The target is an adhesin from Erwinia.

Target sequence: MIRKIVAFALMATTLSPALAALQCGPFKLEPRQDGTIFVNGIKPEKQTMTYSGKKGDSKNVAYHLLVKNSKAPGMLSLDHIYHNGTATLKAEIVRTSSSQIKLTGYYDCEKVD

Starting antibody Fv, with VH and VL each numbered sequentially: VH: EVQLQQSGPVLVKPGASVKISCKASGYTDTVYTIHWVRQSNGKSLEWIGRIIFADGKTSYKHNFKDKASLTVDKSSSTAYMELHSLTSEDSAVYYCARLPSAYWGQGTTLTVSS VL: QAVVTQESALTTSPGETVTLTCRSSTGAAFLILSYNWVQEKPDHLFTGLIAGEANRVPGVPARFSGSLIGDKAALTITGAQTEDEAIYFCALDDNFGYVFGGGTKLTVL

A model of the two together, with the target as the first chain:
């Protein structure tokens, strides 16, 4: 006698996305329900988070994102920082040779949607 | 509904200082930045600087660093721009705005005349 | 610093598709630059349209779209309407601030 566990009941109450999108210069940051931050609709290859203030203080956090560049070949390194009620983004081209020009952008973020 | 309401037109003599206000209403969100822009002779727009509302940090276009001083009063949801050492070349319409959003103030006309 | 160039004037008709362009003198640095579009209507009514080349500001009609075409930013109005008669400014965020183009006067006849 085998009892089936009905896994589909776990899907019936999925939470709606509660987090707002941010526009940070040319980058639209869209957090998803699982905490993944999509950048202009692209899932990052790598995402890490650190506290920029006290450990456990979710108001002061830094996200580091490695994402495919949507405008040119290669990767972008993004530092997305929440600090004291502000949100900013640092964007940098990941250089693959010393002949590539260092390009770094700094943006204030604005809540959208 | 977000609205930015600016103070009224100003007429001053060269050498004066003025303070223009920009009151934000219709929201409680503090994740935004107030930008200041002026329009001279109709079509030309110049960015002056911006202030992050939550912490008051500023950034200025280089040629406005000694001309403009930006502040905020969080308790009244009001941003301010003070303009110093005015000349006739500073005569323009001055705007506060949330760039690149849809919310611009109505403009403040500044006339510097001897 | 950067010079942002736009068409001075364009004429279209209701229902037509029109494209406005914006070019920066620093065009090769477009990877970090952000092109934005702002509309000015009579009585100094300014409204943001497009953020970050392609992201429509909330509340802006779907007929407005932004893109990059070669080394230029483009604002396309698909099915222009008479109320779209306005001046359109390109605003370049060059990472040190904003640089505005001279504006394009769009006439809808």
């Amino acid at each position: 006698m085998i009892r089936k566990i009905v896994a589909f009941a776990l899907m019936a109450t999925t939470l709606s996305p509660a987090l707002a999108a941010l526009q940070c210069g040319p980058f639209k940051l869209e957090p998803r329900q699982d905490g993944t931050i999509f950048v202009n609709g692209i899932k990052p290859e790598k995402q890490t988070m650190t506290y920029s203030g006290k450990k456990g203080d979710s108001k002061n956090v830094a996200y580091h994102l490695l994402v495919k560049n949507s405008k040119a070949p290669g990767m972008l390194s993004l530092d997305h920082i929440y600090h004291n009620g502000t949100a900013t983004l640092k964007a940098e081209i990941v250089r693959t040779s010393s002949s590539q020009i260092k390009l770094t952008g700094y943006y204030d973020c604005e809540k959208v949607d | 509904e977000v609205q930015l309401q600016q103070s009224g037109p100003v007429l001053v003599k060269p050498g004066a200082s003025v303070k223009i206000s920009c009151k934000a209403s219709g929201y409680t969100d503090t994740v935004y930045t107030i930008h200041w822009v002026r329009q001279s002779n109709g079509k030309s727009l110049e960015w002056i600087g911006r202030i992050i509302f939550a912490d008051g940090k500023t950034s200025y276009k280089h040629n406005f660093k000694d001309k403009a001083s930006l502040t905020v009063d969080k308790s009244s949801s009001t941003a301010y721009m003070e303009l110093h050492s005015l000349t006739s070349e500073d005569s323009a319409v001055y705007y506060c705005a949330r760039l690149p959003s849809a919310y611009w103030g109505q403009g403040t006309t500044l006339t510097v005349s001897s | 610093q950067a010079v942002v160039t736009q068409e001075s004037a364009l004429t279209t008709s209701p229902g037509e598709t029109v494209t406005l362009t914006c070019r920066s003198s620093t065009g090769a640095a477009f990877l970090i630059l952000s092109y934005n579009w702002v509309q000015e209507k009579p009585d100094h009514l300014f409204t943001g349209l497009i953020a970050g080349e392609a992201n429509r500001v909330p509340g802006v009609p779907a007929r407005f779209s932004g893109s990059l075409i070669g080394d230029k930013a483009a604002l396309t109005i698909t099915g222009a309407q008479t109320e779209d008669e306005a001046i359109y400014f390109c605003a370049l965020d060059d990472n040190f601030g904003y640089v505005f183009g001279g504006g394009t006067k769009l006439t809808v006849l």

All structures and binding effects described here are computed predictions, not measurements.

## Variant 1: VH 30, VL 33 and 93

Q: What happens with VH Thr30 to Ser, VL Leu33 to Glu and VL Asp93 to Gly?

A: The variant is inferior by the score, so the starting antibody remains the working design. The three positions give up light contacts with target Gly85, Pro26, Lys71 and Gly25, keeping only Tyr107. Losses elsewhere include VH Asp29's salt bridge to target Lys111.

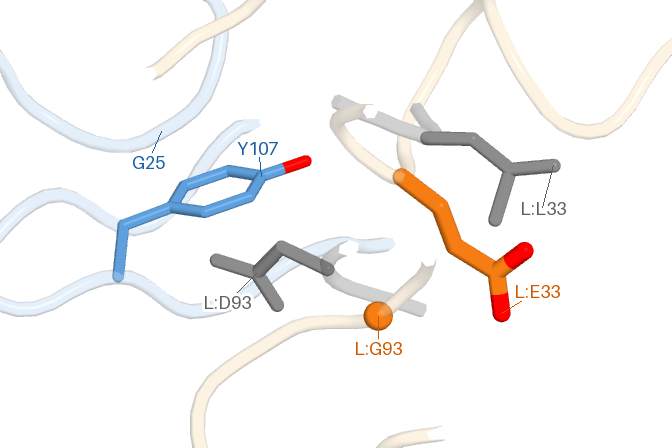
VL Leu33 to Glu and Asp93 to Gly, with old side chains gray, new ones orange, and target Gly25 and Tyr107 blue. The close-ups each come from a single predicted structure, whose polar contacts are dashed; the text follows the consensus of the predictions, so the two can differ.

## Variant 2: VH 29 and 99

Q: How about VH Asp29 to Asn with VH Leu99 to Ser?

A: The pair is predicted to be severely damaging, and the complex cannot be modelled reliably. Asparagine lacks the charge that pairs with target Lys111, while serine shrinks a side chain that grazes target Glu110. Either could matter.

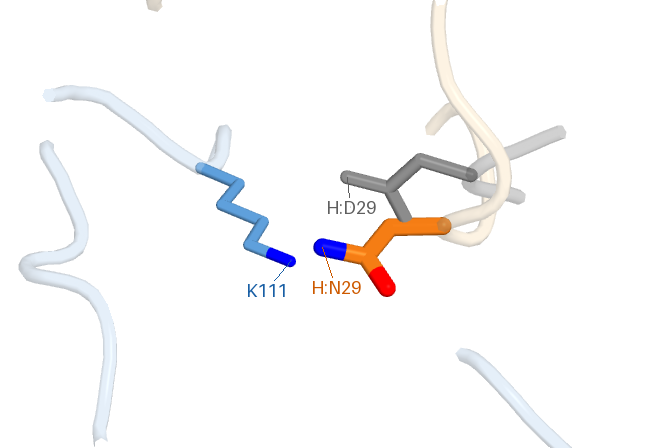
VH Asp29 to Asn by target Lys111, overlaid on the earlier pose.

## Variant 3: VH 31

Q: What does VH Val31 to Met do alone?

A: It is far inferior by the score, with no dependable binding geometry. Valine lightly touches target Leu22, Gly85, Ala87 and Cys109 through Lys111, so a longer side chain may lack room.

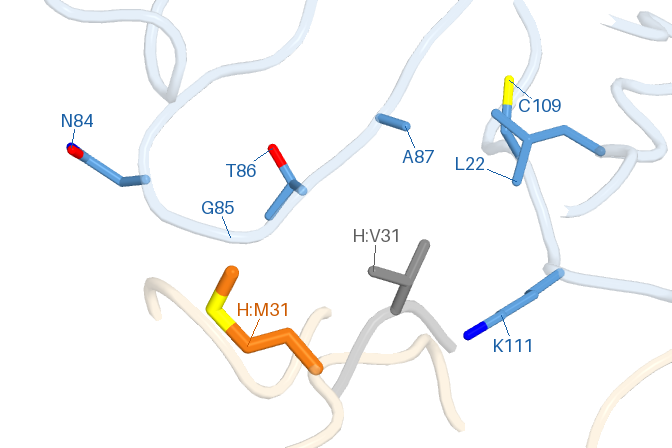
VH Val31 to Met near target Leu22, Gly85, Ala87 and Lys111, overlaid on the earlier pose.

## Variant 4: VH 52, VL 30 and 55

Q: What follows from VH Ile52 to Gly, VL Phe30 to Gly and VL Asn55 to His?

A: Heavy damage is predicted, and the antibody's placement becomes uncertain. The original residues meet target Thr86, Lys71 (faintly) and Lys28, respectively. Two glycines remove bulk and may loosen their loops, though the histidine could also contribute.

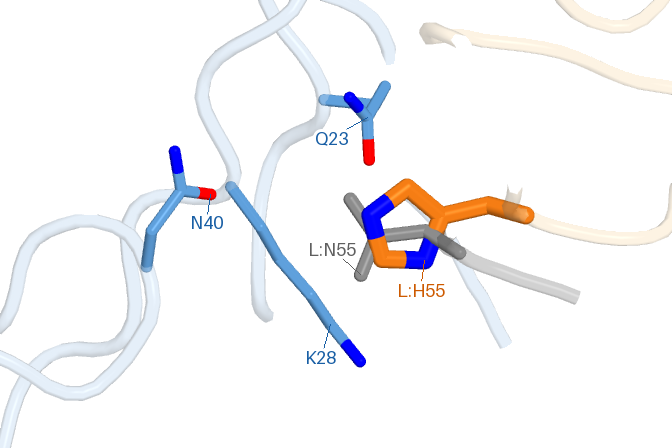
VL Asn55 to His with target Gln23, Lys28 and Asn40.

## Variant 5: VH 50 and 98, VL 95

Q: How do VH Arg50 to Tyr, VH Arg98 to His and VL Asn95 to Phe fare?

A: By the score, they are greatly inferior, and no trustworthy complex emerges. The arginines form salt bridges with target Asp108 and Glu110, and the asparagine hydrogen-bonds to target Tyr106 and Tyr107. The new rings probably cannot reproduce that polar network.

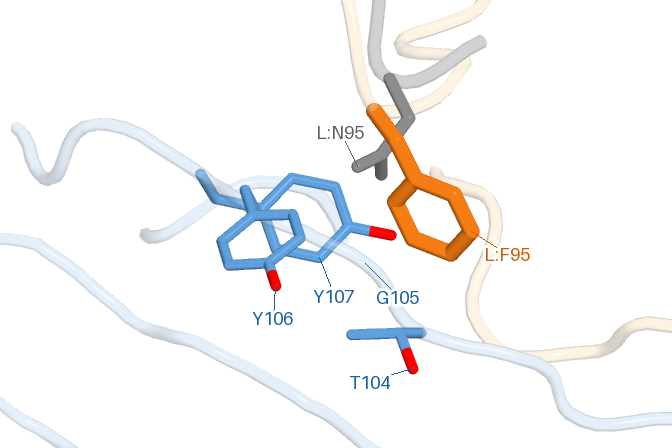
VL Asn95 to Phe beside target Thr104 through Tyr107, overlaid on the earlier pose.

## Variant 6: VH 55 and 98

Q: And VH Asp55 to Thr with VH Arg98 to Pro?

A: This is predicted to be very damaging, leaving the binding mode unresolved. The aspartate only brushes target Thr86, but the arginine pairs with target Glu110. Proline removes that charge and may distort CDR-H3.

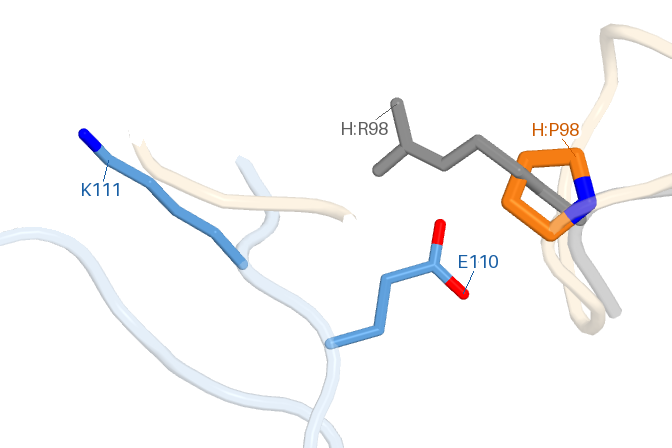
VH Arg98 to Pro near target Glu110 and Lys111, overlaid on the earlier pose.

## Variant 7: VH 99

Q: What is the effect of VH Leu99 to Tyr?

A: The result is far inferior by the score and lacks a reliable pose. Leucine's slight contact with target Glu110 does not explain this. Since the serine-containing variant also fares badly, leucine may support the loop's shape.

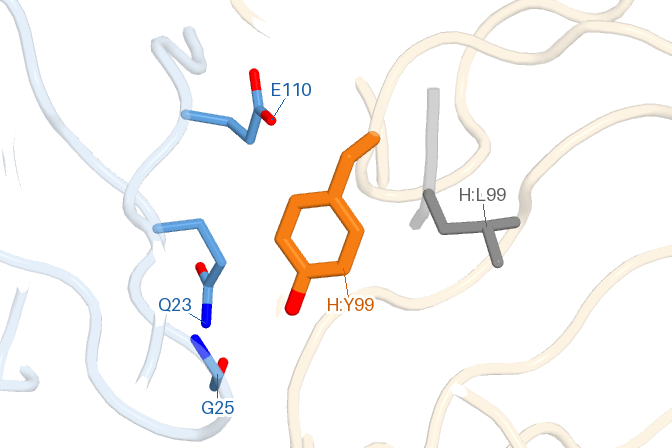
VH Leu99 to Tyr with target Gln23, Gly25 and Glu110.

## Variant 8: VH 33 and 50, VL 34

Q: What about VH Thr33 to Asn, VH Arg50 to Leu and VL Ser34 to Lys?

A: Together they are predicted to be highly damaging, with no convincing arrangement on the target. Both original VH residues meet target Asp108, and leucine cannot keep the salt bridge. Lysine may also crowd target Gly25 and Pro26, where serine rests.

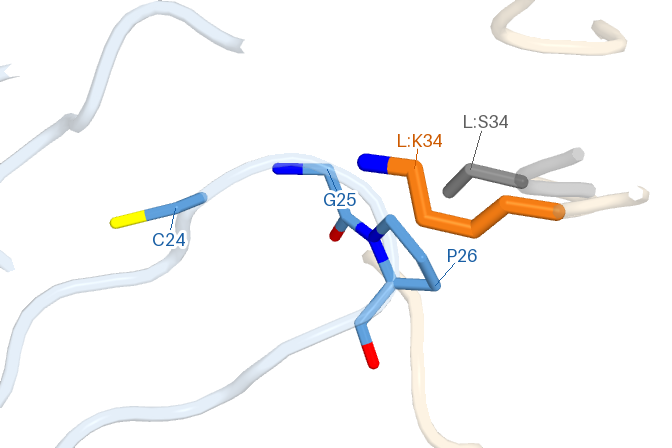
VL Ser34 to Lys by target Cys24 through Pro26, overlaid on the earlier pose.

## Variant 9: VH 100

Q: What comes of VH Pro100 to Ile?

A: It is superior by the score and becomes the working design. Proline grazes target Glu110, while isoleucine makes no lasting contact. Neighboring VH Leu99 now settles against that glutamate, suggesting an indirect benefit through loop shape. The gain comes despite losing VH Asp29's salt bridge to target Lys111.

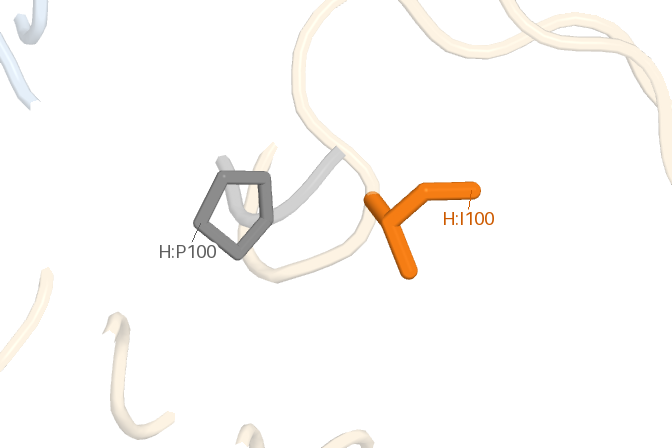
VH Pro100 to Ile, with the old binder overlaid on the new pose.

## Variant 10: VL 32 and 93

Q: How do VL Ile32 to Leu and VL Asp93 to Ser compare?

A: The pair is predicted to be advantageous, and both are carried forward. Isoleucine lies against target Leu103; leucine also reaches Phe27, Ile93 and Thr104 and restores the starting antibody's backbone hydrogen bond to Tyr107. Its different branching may suit this largely hydrophobic patch. Serine, like aspartate, only skims target Tyr107, but the whole pose shifts, so neither replacement earns sole credit.

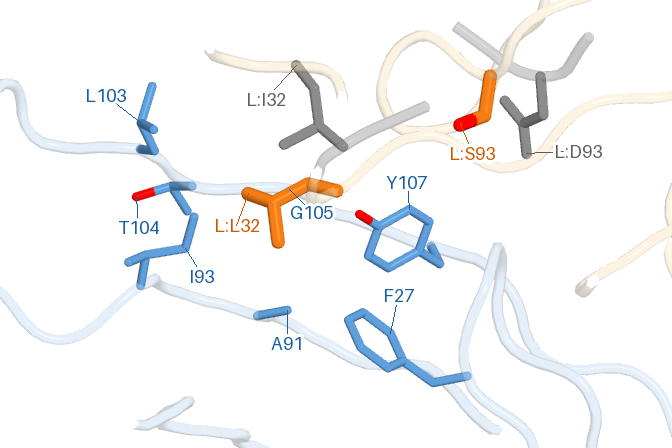
VL Ile32 to Leu and Asp93 to Ser with target Phe27, Ile93, Leu103 and Tyr107.

## Variant 11: VH 29, 30 and 33

Q: What do VH Asp29 to Glu, Thr30 to Ser and Thr33 to Val bring?

A: They are inferior by the score and are dropped. Glutamate gains a salt bridge to target Lys111, and valine a backbone hydrogen bond to target Glu110. However, serine loses a faint touch on target Gly85, and CDR-H2 sheds contacts with target Gly85, Thr86 and Asp108, perhaps outweighing the gains.

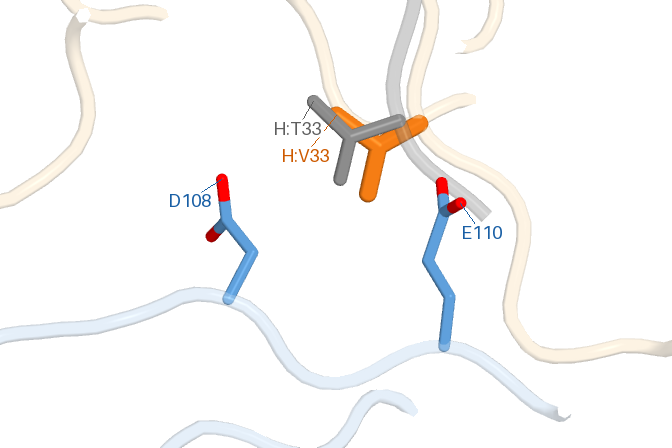
VH Thr33 to Val with target Asp108 and Glu110.

## Variant 12: VH 31, VL 53 and 95

Q: Where do VH Val31 to Tyr, VL Glu53 to Tyr and VL Asn95 to Ile lead?

A: The combination is predicted to be severely damaging. In a shifted pose, VH position 31 trades its backbone hydrogen bond with target Lys111 for contact with His83. VL position 53 loses its salt bridge to target Lys71, and VL position 95 leaves target Tyr106 for glancing contacts nearby.

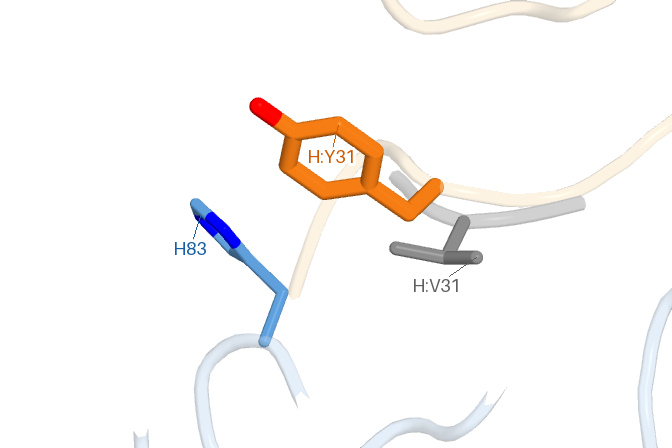
VH Val31 to Tyr by target His83, with the old binder overlaid on the new pose.

## Variant 13: VL 33 and 35

Q: What results from VL Leu33 to Gln with VL Tyr35 to Phe?

A: By the score, this is inferior to the working design. Position 33 exchanges a slight touch on target Pro26 for a backbone hydrogen bond to Lys71, while neither ring at 35 steadily meets the target. Elsewhere, VH Thr33, Arg50 and Ile100 lose packing against target Asp108.

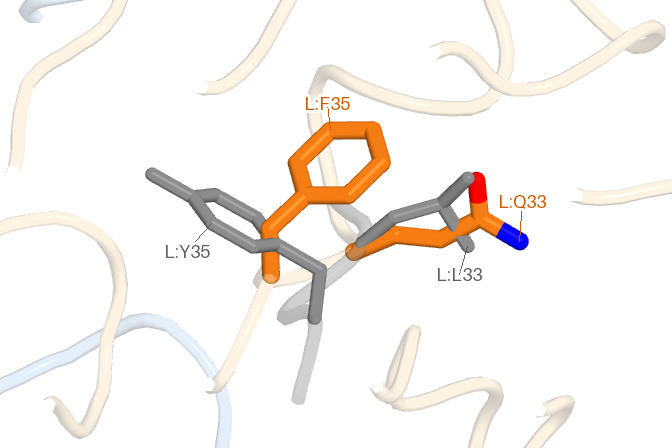
VL Leu33 to Gln and Tyr35 to Phe in close-up.

## Variant 14: VL 33

Q: What does VL Leu33 to Gln do by itself?

A: It is predicted to be damaging and is not kept. The bond to target Lys71 reappears, but VH Ile100 leaves target Asp108 and VH Ser101 loses its hydrogen bond to target Glu110. Leucine may help position the surrounding loops.

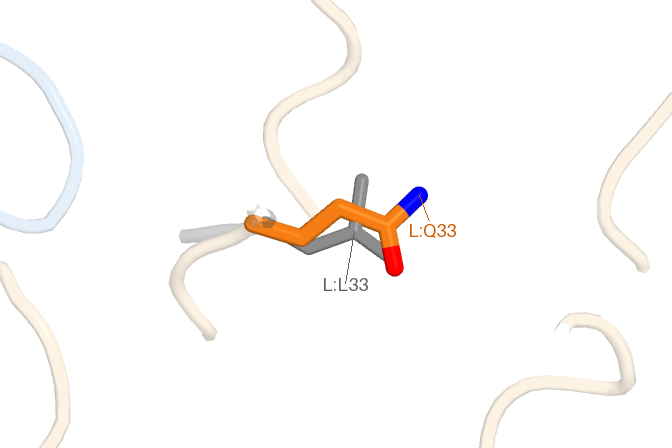
VL Leu33 to Gln in close-up.

## Variant 15: VH 29 and 50, VL 93

Q: How about VH Asp29 to Tyr, VH Arg50 to Asp and VL Ser93 to Ala?

A: The set is far inferior by the score and cannot be placed reliably. Aspartate at VH 50 would probably repel target Asp108, the arginine's partner. The other replacements, at positions meeting target Lys111 and, lightly, Tyr107, may contribute.

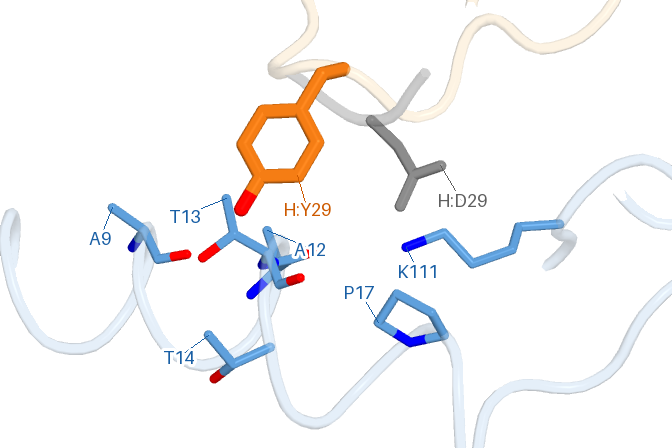
VH Asp29 to Tyr near target Ala12, Thr13, Pro17 and Lys111, overlaid on the earlier pose.

## Variant 16: VL 29, 31 and 93

Q: What happens with VL Ala29 to Pro, Leu31 to Val and Ser93 to Trp?

A: The variant is superior by the score, and all three join the working design. Proline rests against target Ile93 and Leu103, where alanine only grazes the latter. Valine keeps target Lys71 and Ile93, drops Ala72, and adds Phe27, Asn69 and Leu76. Tryptophan lies against target Tyr107, which serine merely skims, and hydrogen-bonds to the Tyr106 backbone. Fuller coverage of this hydrophobic surface plausibly explains their joint gain.

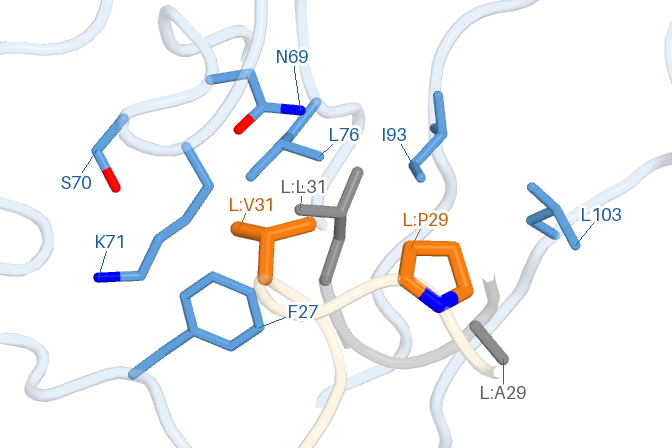
VL Leu31 to Val and Ala29 to Pro with target Phe27, Leu76, Ile93 and Leu103.

## The resulting design

Variant 16 is the overall best, far superior to the start by the score, with a confidently predicted interface. It carries VH Ile100 and VL Pro29, Val31, Leu32 and Trp93.

Final sequence: VH: EVQLQQSGPVLVKPGASVKISCKASGYTDTVYTIHWVRQSNGKSLEWIGRIIFADGKTSYKHNFKDKASLTVDKSSSTAYMELHSLTSEDSAVYYCARLISAYWGQGTTLTVSS VL: QAVVTQESALTTSPGETVTLTCRSSTGAPFVLLSYNWVQEKPDHLFTGLIAGEANRVPGVPARFSGSLIGDKAALTITGAQTEDEAIYFCALWDNFGYVFGGGTKLTVL

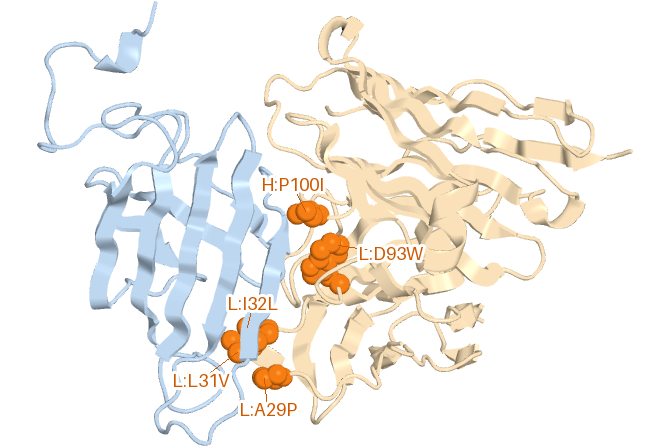
The whole final complex, with the target pale blue, the binder pale orange and side chains that differ from the start as orange spheres.

## What this target wants

The predictions favor nonpolar side chains at VL 29, 31 and 32, covering the target patch around Phe27, Leu76, Ile93 and Leu103. Beside it, VL Trp93 and Asn95 supply packing and hydrogen bonds along the target strand from Thr104 to Tyr107.

They also favor complementary charges: VH Arg50 against target Asp108, VH Arg98 against target Glu110, and VL Glu53 against target Lys71. Every variant removing one fares much worse, though always alongside other replacements. Isoleucine is preferred over proline at VH 100, where it ends up against target Gln23, Asp108 and Glu110.

The clearest things to avoid are methionine at VH 31, tyrosine at VH 99 and glutamine at VL 33. Each is predicted to be damaging alone, even though the residue it replaces has only light contact with the target.